Target, a sterol-binding domain-containing protein from Bacillaceae: MTSAIENYTIQEISKKTATLMNEQPGPIKELGITYQFTIIDEDYAFQMHFDHGVVTVHEELSYEPACTLFLSGKSFKKLLIGQLNGTAAYMMGKLKVNGSLVHAIKMEGLLRQYELGRYFEK

Starting design, a 92-residue minibinder: MRVITARVNVRAVAAGDDVFTAKELILPIHIRIREDGKLVYDNPNRHEAPASIARSFLDQMKAVVREQIAKGKKFKLEIRYEGAGVVEEISN

Structure prediction before any mutation:
Amino acid sequence: MTSAIENYTIQEISKKTATLMNEQPGPIKELGITYQFTIIDEDYAFQMHFDHGVVTVHEELSYEPACTLFLSGKSFKKLLIGQLNGTAAYMMGKLKVNGSLVHAIKMEGLLRQYELGRYFEK
Amino acid sequence: MRVITARVNVRAVAAGDDVFTAKELILPIHIRIREDGKLVYDNPNRHEAPASIARSFLDQMKAVVREQIAKGKKFKLEIRYEGAGVVEEISN
């Protein structure tokens, strides 16, 4: 399946993702954690704050994240739609992790479970 | 050459036993990455992972390194199991 995610800004993607997860909260029911995504080539960062079935997006970075992922916008889009091998990206330096590596691995699995690529149309 | 060193603290390993037996052990993992001898990544706040997750992650790292070596890339992975005195190494 070819996704048109490249036509979206990171801000649009983060908001759409949160909306979709909130509409199908089963996979996020157990989460009580804040992730940060720092998009290294766009001078942009945001947080996804999970609270037991609800996720909110925060650009003011007001939470202390348990896990911060540093990656390019291109890599972020691939990760989001399940097309980035996170371990390979980590070993190649395309993905850096500050904080909990376990939660970084779980985030990759969560994103694959949602199969988000089909929700980004031209 | 890219060199990845993973140090895994294995507390309850008996000699000769698989460090990833069914018991749910929490394993501290410290990752360092060097490129041509220069440290380019160091996670000083060690990760902690259940043994099953640690095993899966380490196995994935081995697969990635083997693939890169098969493609002619210069890669090395060293996994040190502290407490057991075991070292695994994959390199070209």
């Amino acid at each position: 399946m070819t996704s048109a995610i490249e036509n979206y800004t990171i801000q649009e993607i983060s908001k759409k993702t949160a909306t979709l997860m909130n509409e199908q909260p089963g996979p996020i029911k157990e989460l009580g954690i804040t992730y940060q995504f720092t998009i290294i080539d766009e001078d942009y960062a945001f947080q996804m704050h999970f609270d037991h079935g609800v996720v909110t997006v925060h650009e003011e970075l007001s939470y202390e994240p348990a896990c911060t992922l540093f990656l390019s916008g291109k890599s972020f889009k691939k990760l989001l739609i399940g097309q980035l091998n996170g371990t390979a990206a980590y070993m190649m330096g395309k993905l850096k992790v500050n904080g909990s590596l376990v939660h970084a691995i779980k985030m990759e699995g969560l994103l694959r479970q949602y199969e988000l690529g089909r929700y980004f149309e031209k | 050459m890219r060199v990845i060193t993973a140090r895994v603290n294995v507390r309850a390993v008996a000699a000769g036993d698989d460090v990833f037996t069914a018991k749910e052990l929490i394993l501290p993992i410290h990752i360092r990455i060097r490129e041509d001898g220069k440290l380019v990544y160091d996670n000083p706040n060690r990760h902690e992972a259940p043994a099953s997750i640690a095993r899966s992650f380490l196995d994935q790292m081995k697969a990635v390194v083997r693939e890169q070596i098969a493609k002619g890339k210069k890669f090395k992975l060293e996994i040190r199991y502290e407490g057991a005195g075991v070292v695994e190494e994959i390199s070209n």

The site is largely hydrophobic and helical, built from target T87, A88, Y90, M91, M92, L101, V102, I105 and K106, with K96 and V97 on a strand. The binder meets it with helix 1 and several strands. All structures and outcomes here are model predictions, untested by experiment. Each mutant is compared with the template, the best design so far.

## Mutant 1: positions 53 and 68

Problem: What do I53→Y and Q68→K do to the binder's helix 1?

Solution: The mutant is far less likely to bind, by the model. In the template, I53 rests on target I105 and Q68 on target M92. No reliable pose emerges, so neither substitution can be singled out.

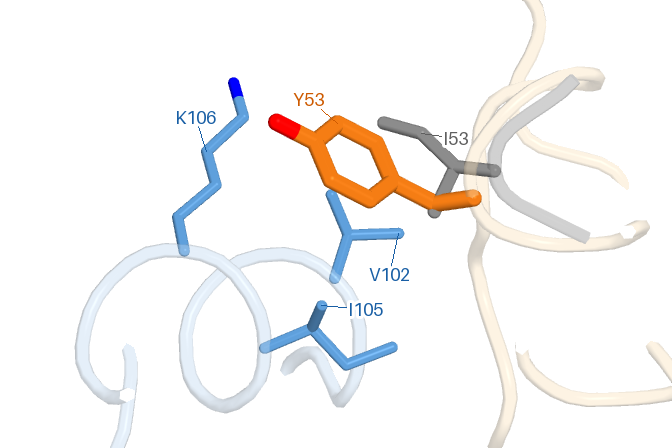
I53→Y near target V102, I105 and K106, with the old side chain gray, the new one orange and target residues blue. The close-ups each come from a single predicted structure, whose polar contacts are dashed; some don't hold up in repeat predictions, and the text doesn't count them.

## Mutant 2: positions 33 and 41

Problem: How does the binder fare with I33→V in strand 2 and Y41→F in strand 3?

Solution: It ranks much lower. I33 only grazes target Y90 and M91, but Y41 lies against target Y90 and K96 and hydrogen-bonds to Y90 and the V97 backbone. The pose shifts, and neither replacement keeps a steady contact. Losing the tyrosine hydroxyl may contribute.

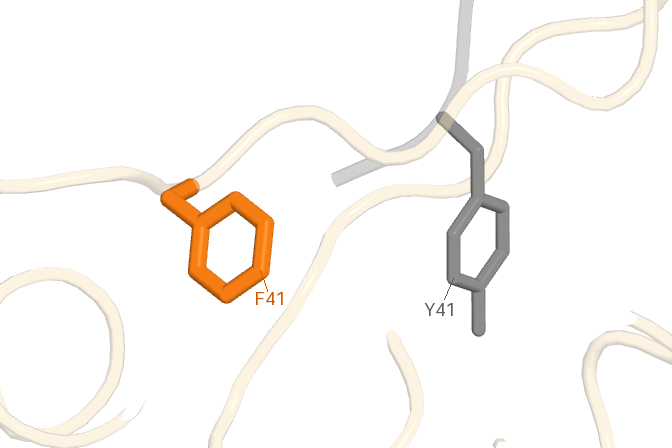
Y41→F, with the old binder overlaid on the new pose.

## Mutant 3: position 64

Problem: Does V64→F suit helix 1?

Solution: It is predicted to be very damaging. Valine sits against target A88 and M91. Phenylalanine keeps both and reaches target M92, but binder Q68 loses that methionine, suggesting that the ring crowds its surroundings.

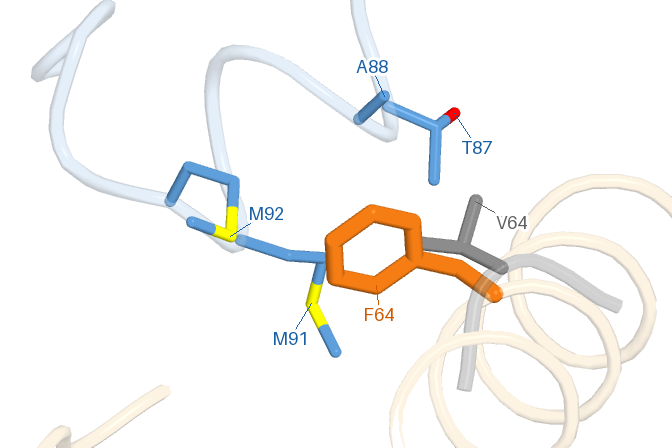
V64→F beside target T87, A88, M91 and M92.

## Mutant 4: positions 33 and 41

Problem: What follows from I33→G and Y41→M in the sheet?

Solution: Predicted binding is much weaker. Neither new residue holds the target, and as the pose shifts, binder R2 and I4 leave target M91. Methionine cannot reproduce tyrosine's hydrogen bonding, and glycine may loosen the strand; either could matter.

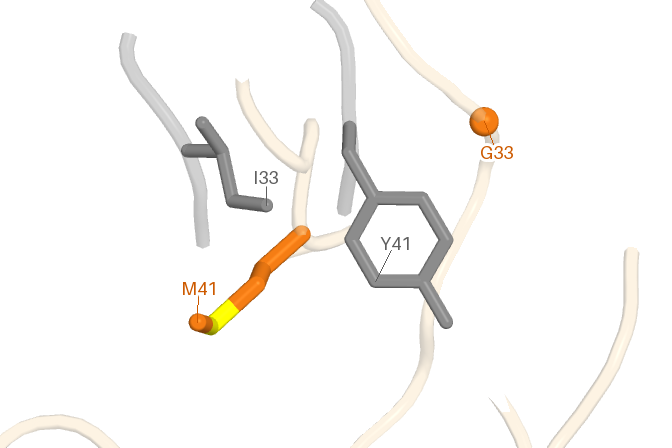
Y41→M and I33→G, with the old binder overlaid on the new pose.

## Mutant 5: position 2

Problem: What is the effect of R2→L in strand 1?

Solution: The mutant ranks far lower. Arginine hydrogen-bonds to the backbone of target M91 and leans on M92, while leucine makes no lasting contact. Binder Y41 also loses its hydrogen bond to target Y90. A long polar side chain seems to suit this edge.

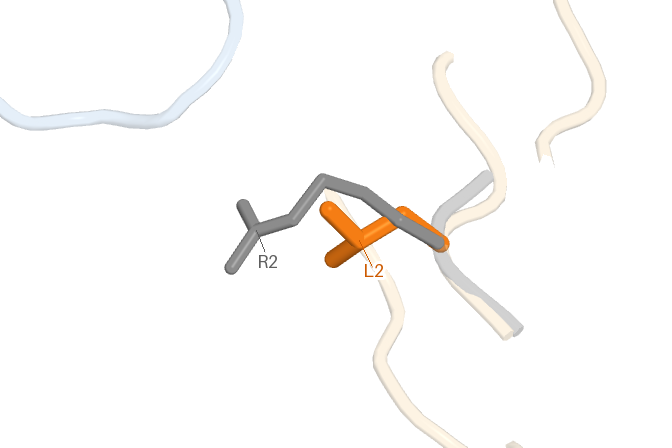
R2→L, with the old binder overlaid on the new pose.

## Mutant 6: position 49

Problem: How does A49→M in strand 3 fare?

Solution: It is predicted to be advantageous, and the mutant becomes the template. Alanine scarcely reaches target V102, whereas methionine lies across L101, V102 and I105. Its long, flexible side chain probably covers hydrophobic surface that alanine leaves open.

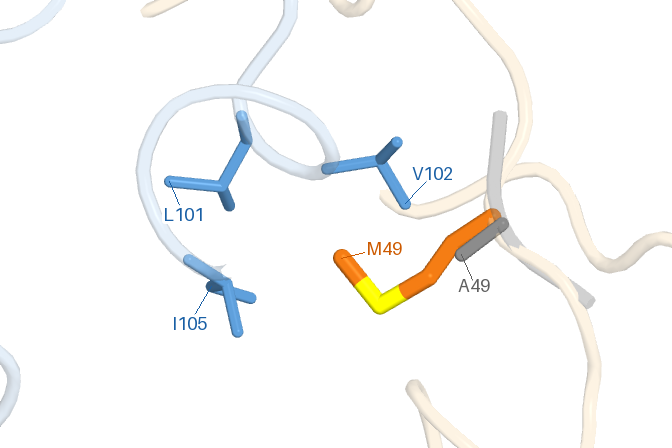
A49→M beside target L101, V102 and I105.

## Mutant 7: position 64

Problem: What does V64→F do with M49 in place?

Solution: Binding is far less likely, by the model. The ring again adds target M92 to valine's A88 and M91, while binder Q68 loses M92 and binder F57 loses target T87. The extra bulk apparently costs its neighbours their grip.

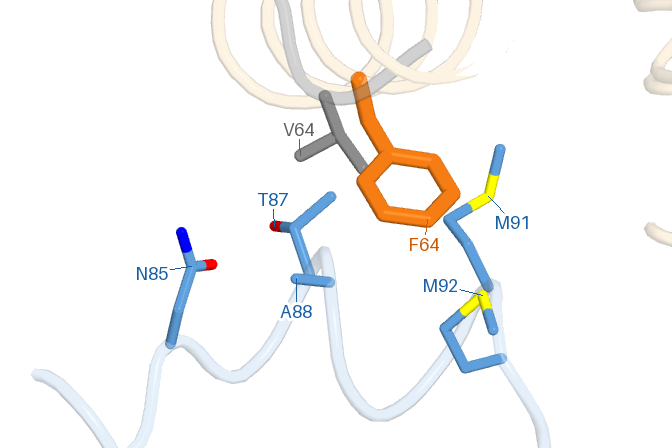
V64→F among target N85, T87, A88, M91 and M92.

## Mutant 8: positions 49 and 60

Problem: What happens with M49→L in strand 3 and Q60→S in helix 1?

Solution: The pair is predicted to be strongly damaging. Leucine keeps target V102 but loses L101 and I105. Serine still touches target T87, without glutamine's hydrogen bond. Binder Y41 and N43 also lose their bonds to the target V97 backbone. Shorter reach at either position could be responsible.

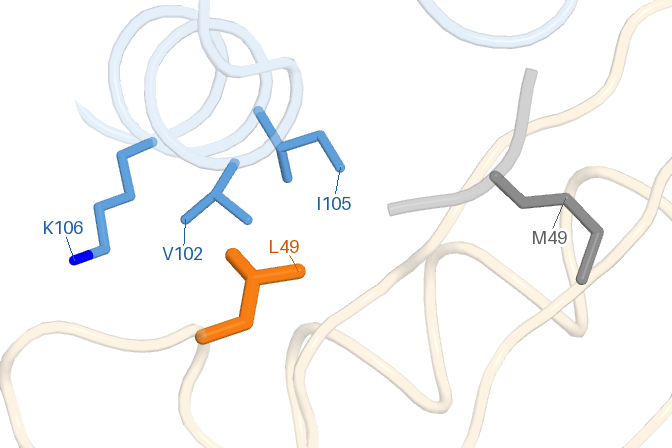
M49→L near target V102, I105 and K106, with the old binder overlaid on the new pose.

## Mutant 9: positions 43 and 57

Problem: How do N43→D in strand 3 and F57→I in helix 1 affect the design?

Solution: It is predicted to bind much more weakly. N43 hydrogen-bonds to the target V97 backbone; aspartate, lacking the amide donor, only brushes target Y90. F57 spans target T87, Y90, L101 and I105, but isoleucine retains just I105. Both losses are plausible causes.

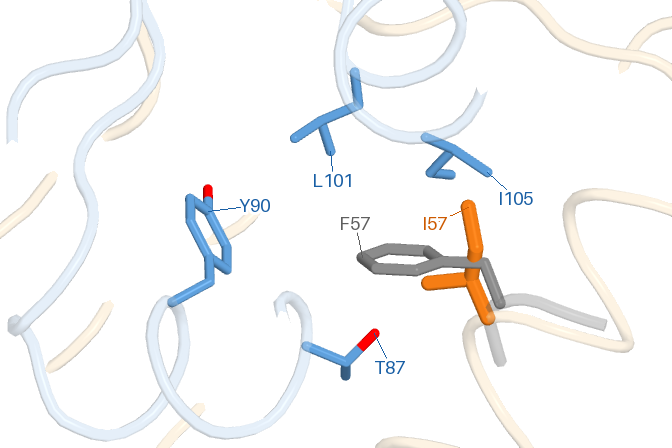
F57→I beside target T87, Y90, L101 and I105.

## Mutant 10: positions 41 and 64

Problem: What comes of combining Y41→F in strand 3 with V64→F in helix 1?

Solution: The mutant ranks far lower. In the template, Y41 bonds to target Y90 and V97, and V64 meets target A88 and M91; the mutant has no dependable pose. V64→F is damaging alone, so this says little about Y41.

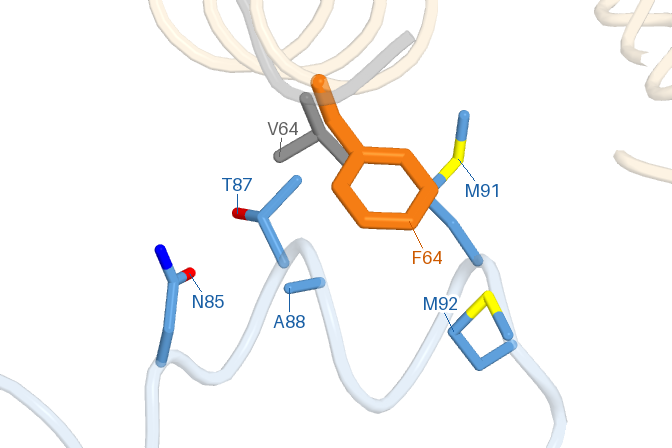
V64→F with target N85, T87, A88, M91 and M92.

## Mutant 11: position 47

Problem: Does H47→F suit strand 3?

Solution: The mutant ranks lower. Histidine skims target G99 and S100, while phenylalanine settles on L101. However, binder Y41 and N43 lose their hydrogen bonds to the target V97 backbone, which may outweigh the new hydrophobic contact.

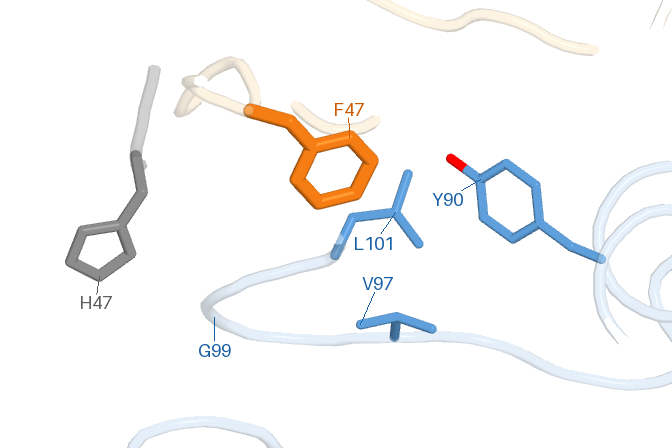
H47→F near target Y90, V97, G99 and L101, with the old binder overlaid on the new pose.

## Mutant 12: positions 64 and 65

Problem: What do V64→M and V65→Y do to helix 1?

Solution: They make binding far less likely, by the model. V64 normally meets target A88 and M91, and V65 just grazes M91. The larger pair yields no trustworthy pose, consistent with limited room, though their effects cannot be separated.

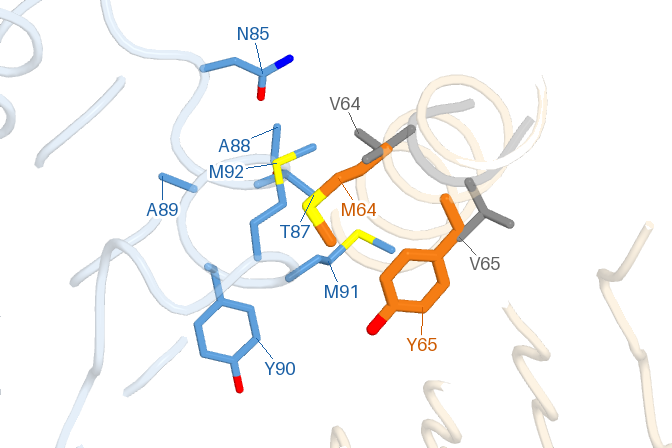
V64→M and V65→Y, overlaid on the earlier pose, beside target N85 and T87 through M92.

## Mutant 13: positions 33 and 46

Problem: How do I33→L in strand 2 and R46→E in strand 3 fare?

Solution: Predicted binding weakens sharply. I33's contact with target M91 and R46's with target G99 both disappear as the pose shifts. The altered branching, the reversed charge or both could be the cause.

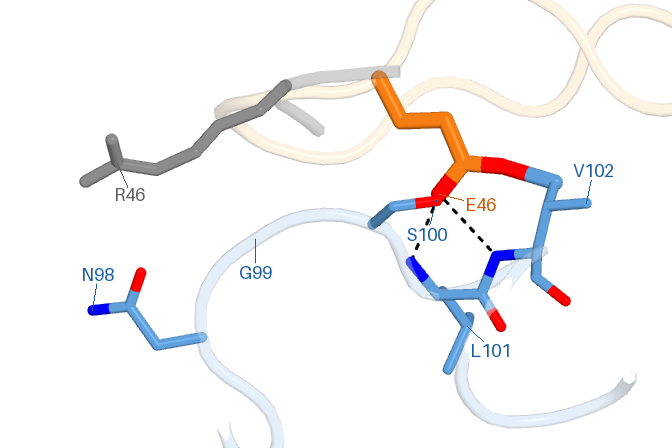
R46→E near target N98, G99, S100, L101 and V102.

## Mutant 14: position 49

Problem: What is the effect of M49→G in strand 3?

Solution: It is predicted to be highly damaging. Glycine gives up target L101, V102 and I105, and the binder shifts, bringing its F20, K23 and L25 onto the target. This supports methionine's role as a hydrophobic anchor, though glycine may also destabilize the strand.

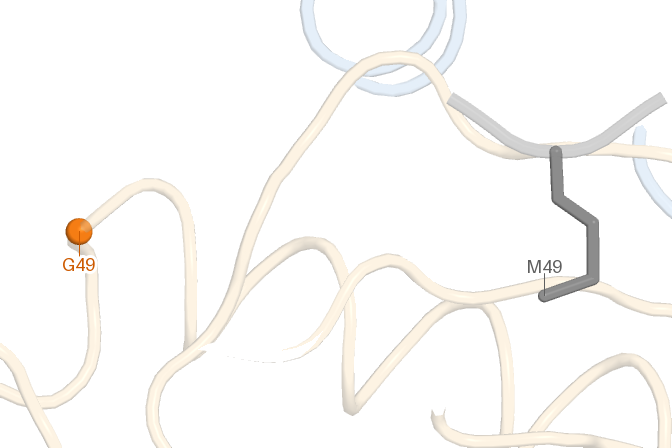
M49→G, with the old binder overlaid on the new pose.

## Mutant 15: positions 53 and 60

Problem: What happens with I53→Y and Q60→K in helix 1?

Solution: The mutant is predicted to bind more tightly and becomes the template. Tyrosine keeps target V102 and trades I105 for K106, whose long side chain can lie along a ring. Lysine stays on target T87 without the hydrogen bond. The pose shifts: binder R2 loses its hold, I4 moves to target M92, and binder I29 and I31 meet target Y90 and M91, respectively.

Neither substitution can take sole credit. I53→Y also appears in mutant 1, so its effect may depend on the accompanying residues.

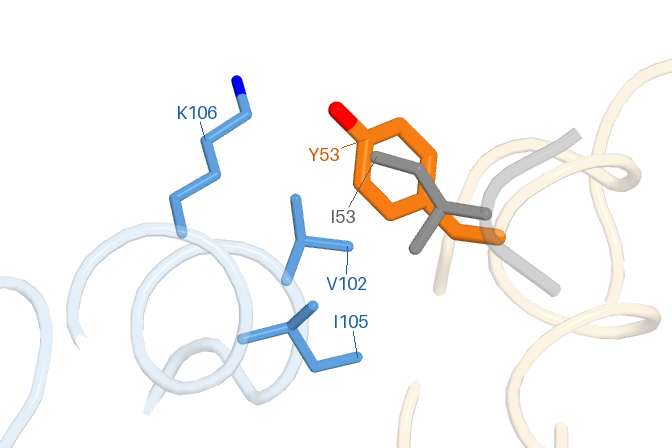
I53→Y beside target V102, I105 and K106.

## Mutant 16: position 2

Problem: How does R2→K in strand 1 fare?

Solution: It ranks much lower, despite conserving the charge. Arginine now only brushes target M92, and lysine has no steady contact. Binder I4, I29 and I31 lose their contacts with target M92, Y90 and M91, while binder Y41 regains Y90. So slight a contact at position 2 does not explain so large a drop.

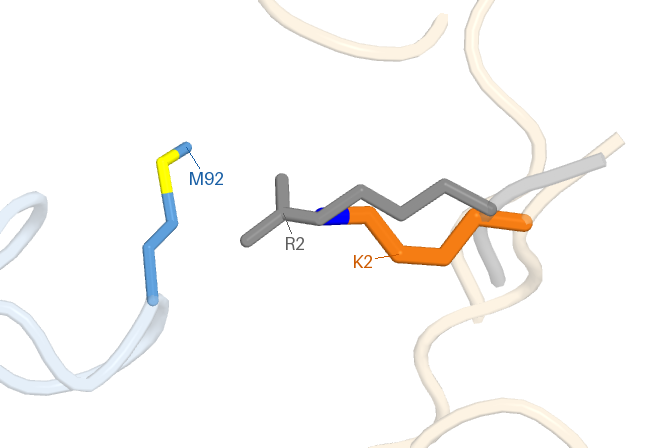
R2→K near target M92.

## What the target wants

The best design is mutant 15, which carries A49→M, I53→Y and Q60→K. It ranks far higher than the start, with a confidently predicted interface.

Final sequence: MRVITARVNVRAVAAGDDVFTAKELILPIHIRIREDGKLVYDNPNRHEMPASYARSFLDKMKAVVREQIAKGKKFKLEIRYEGAGVVEEISN

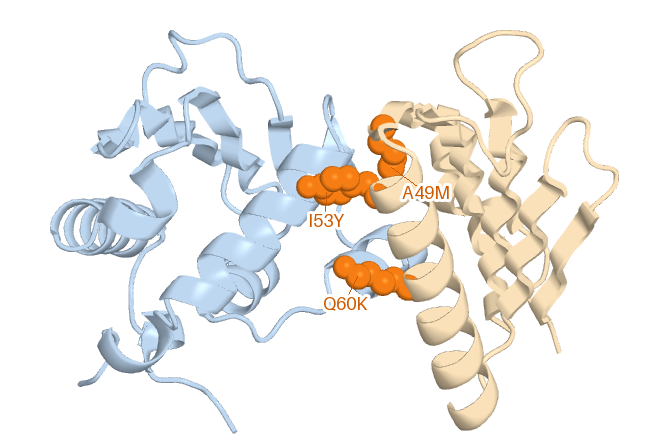
The final complex, with the target pale blue, the binder pale orange and side chains that differ from the start as orange spheres.

The predictions favor broad hydrophobic cover of the target's helices. Binder position 49 has the clearest support: a long, flexible methionine over target L101 and V102. Aromatic F57 spans target T87, Y90 and L101, while binder I4, I31, I33, M61, Q68 and F75 surround target M91 and M92. Y53 against target V102 and K106 and K60 against target T87 are favored as a pair.

Along strand 3, the predictions favor retaining polar groups. In the final pose, binder H47 hydrogen-bonds to target Y90 and N45 to the target V97 backbone, while binder Y41 and N43 lie against target K96. The evidence for Y41, N43 and F57 comes only from paired substitutions.

Finally, the predictions favor a compact valine at binder position 64 and arginine at position 2. They argue against phenylalanine at 47 or 64, leucine or lysine at 2, and shortening M49.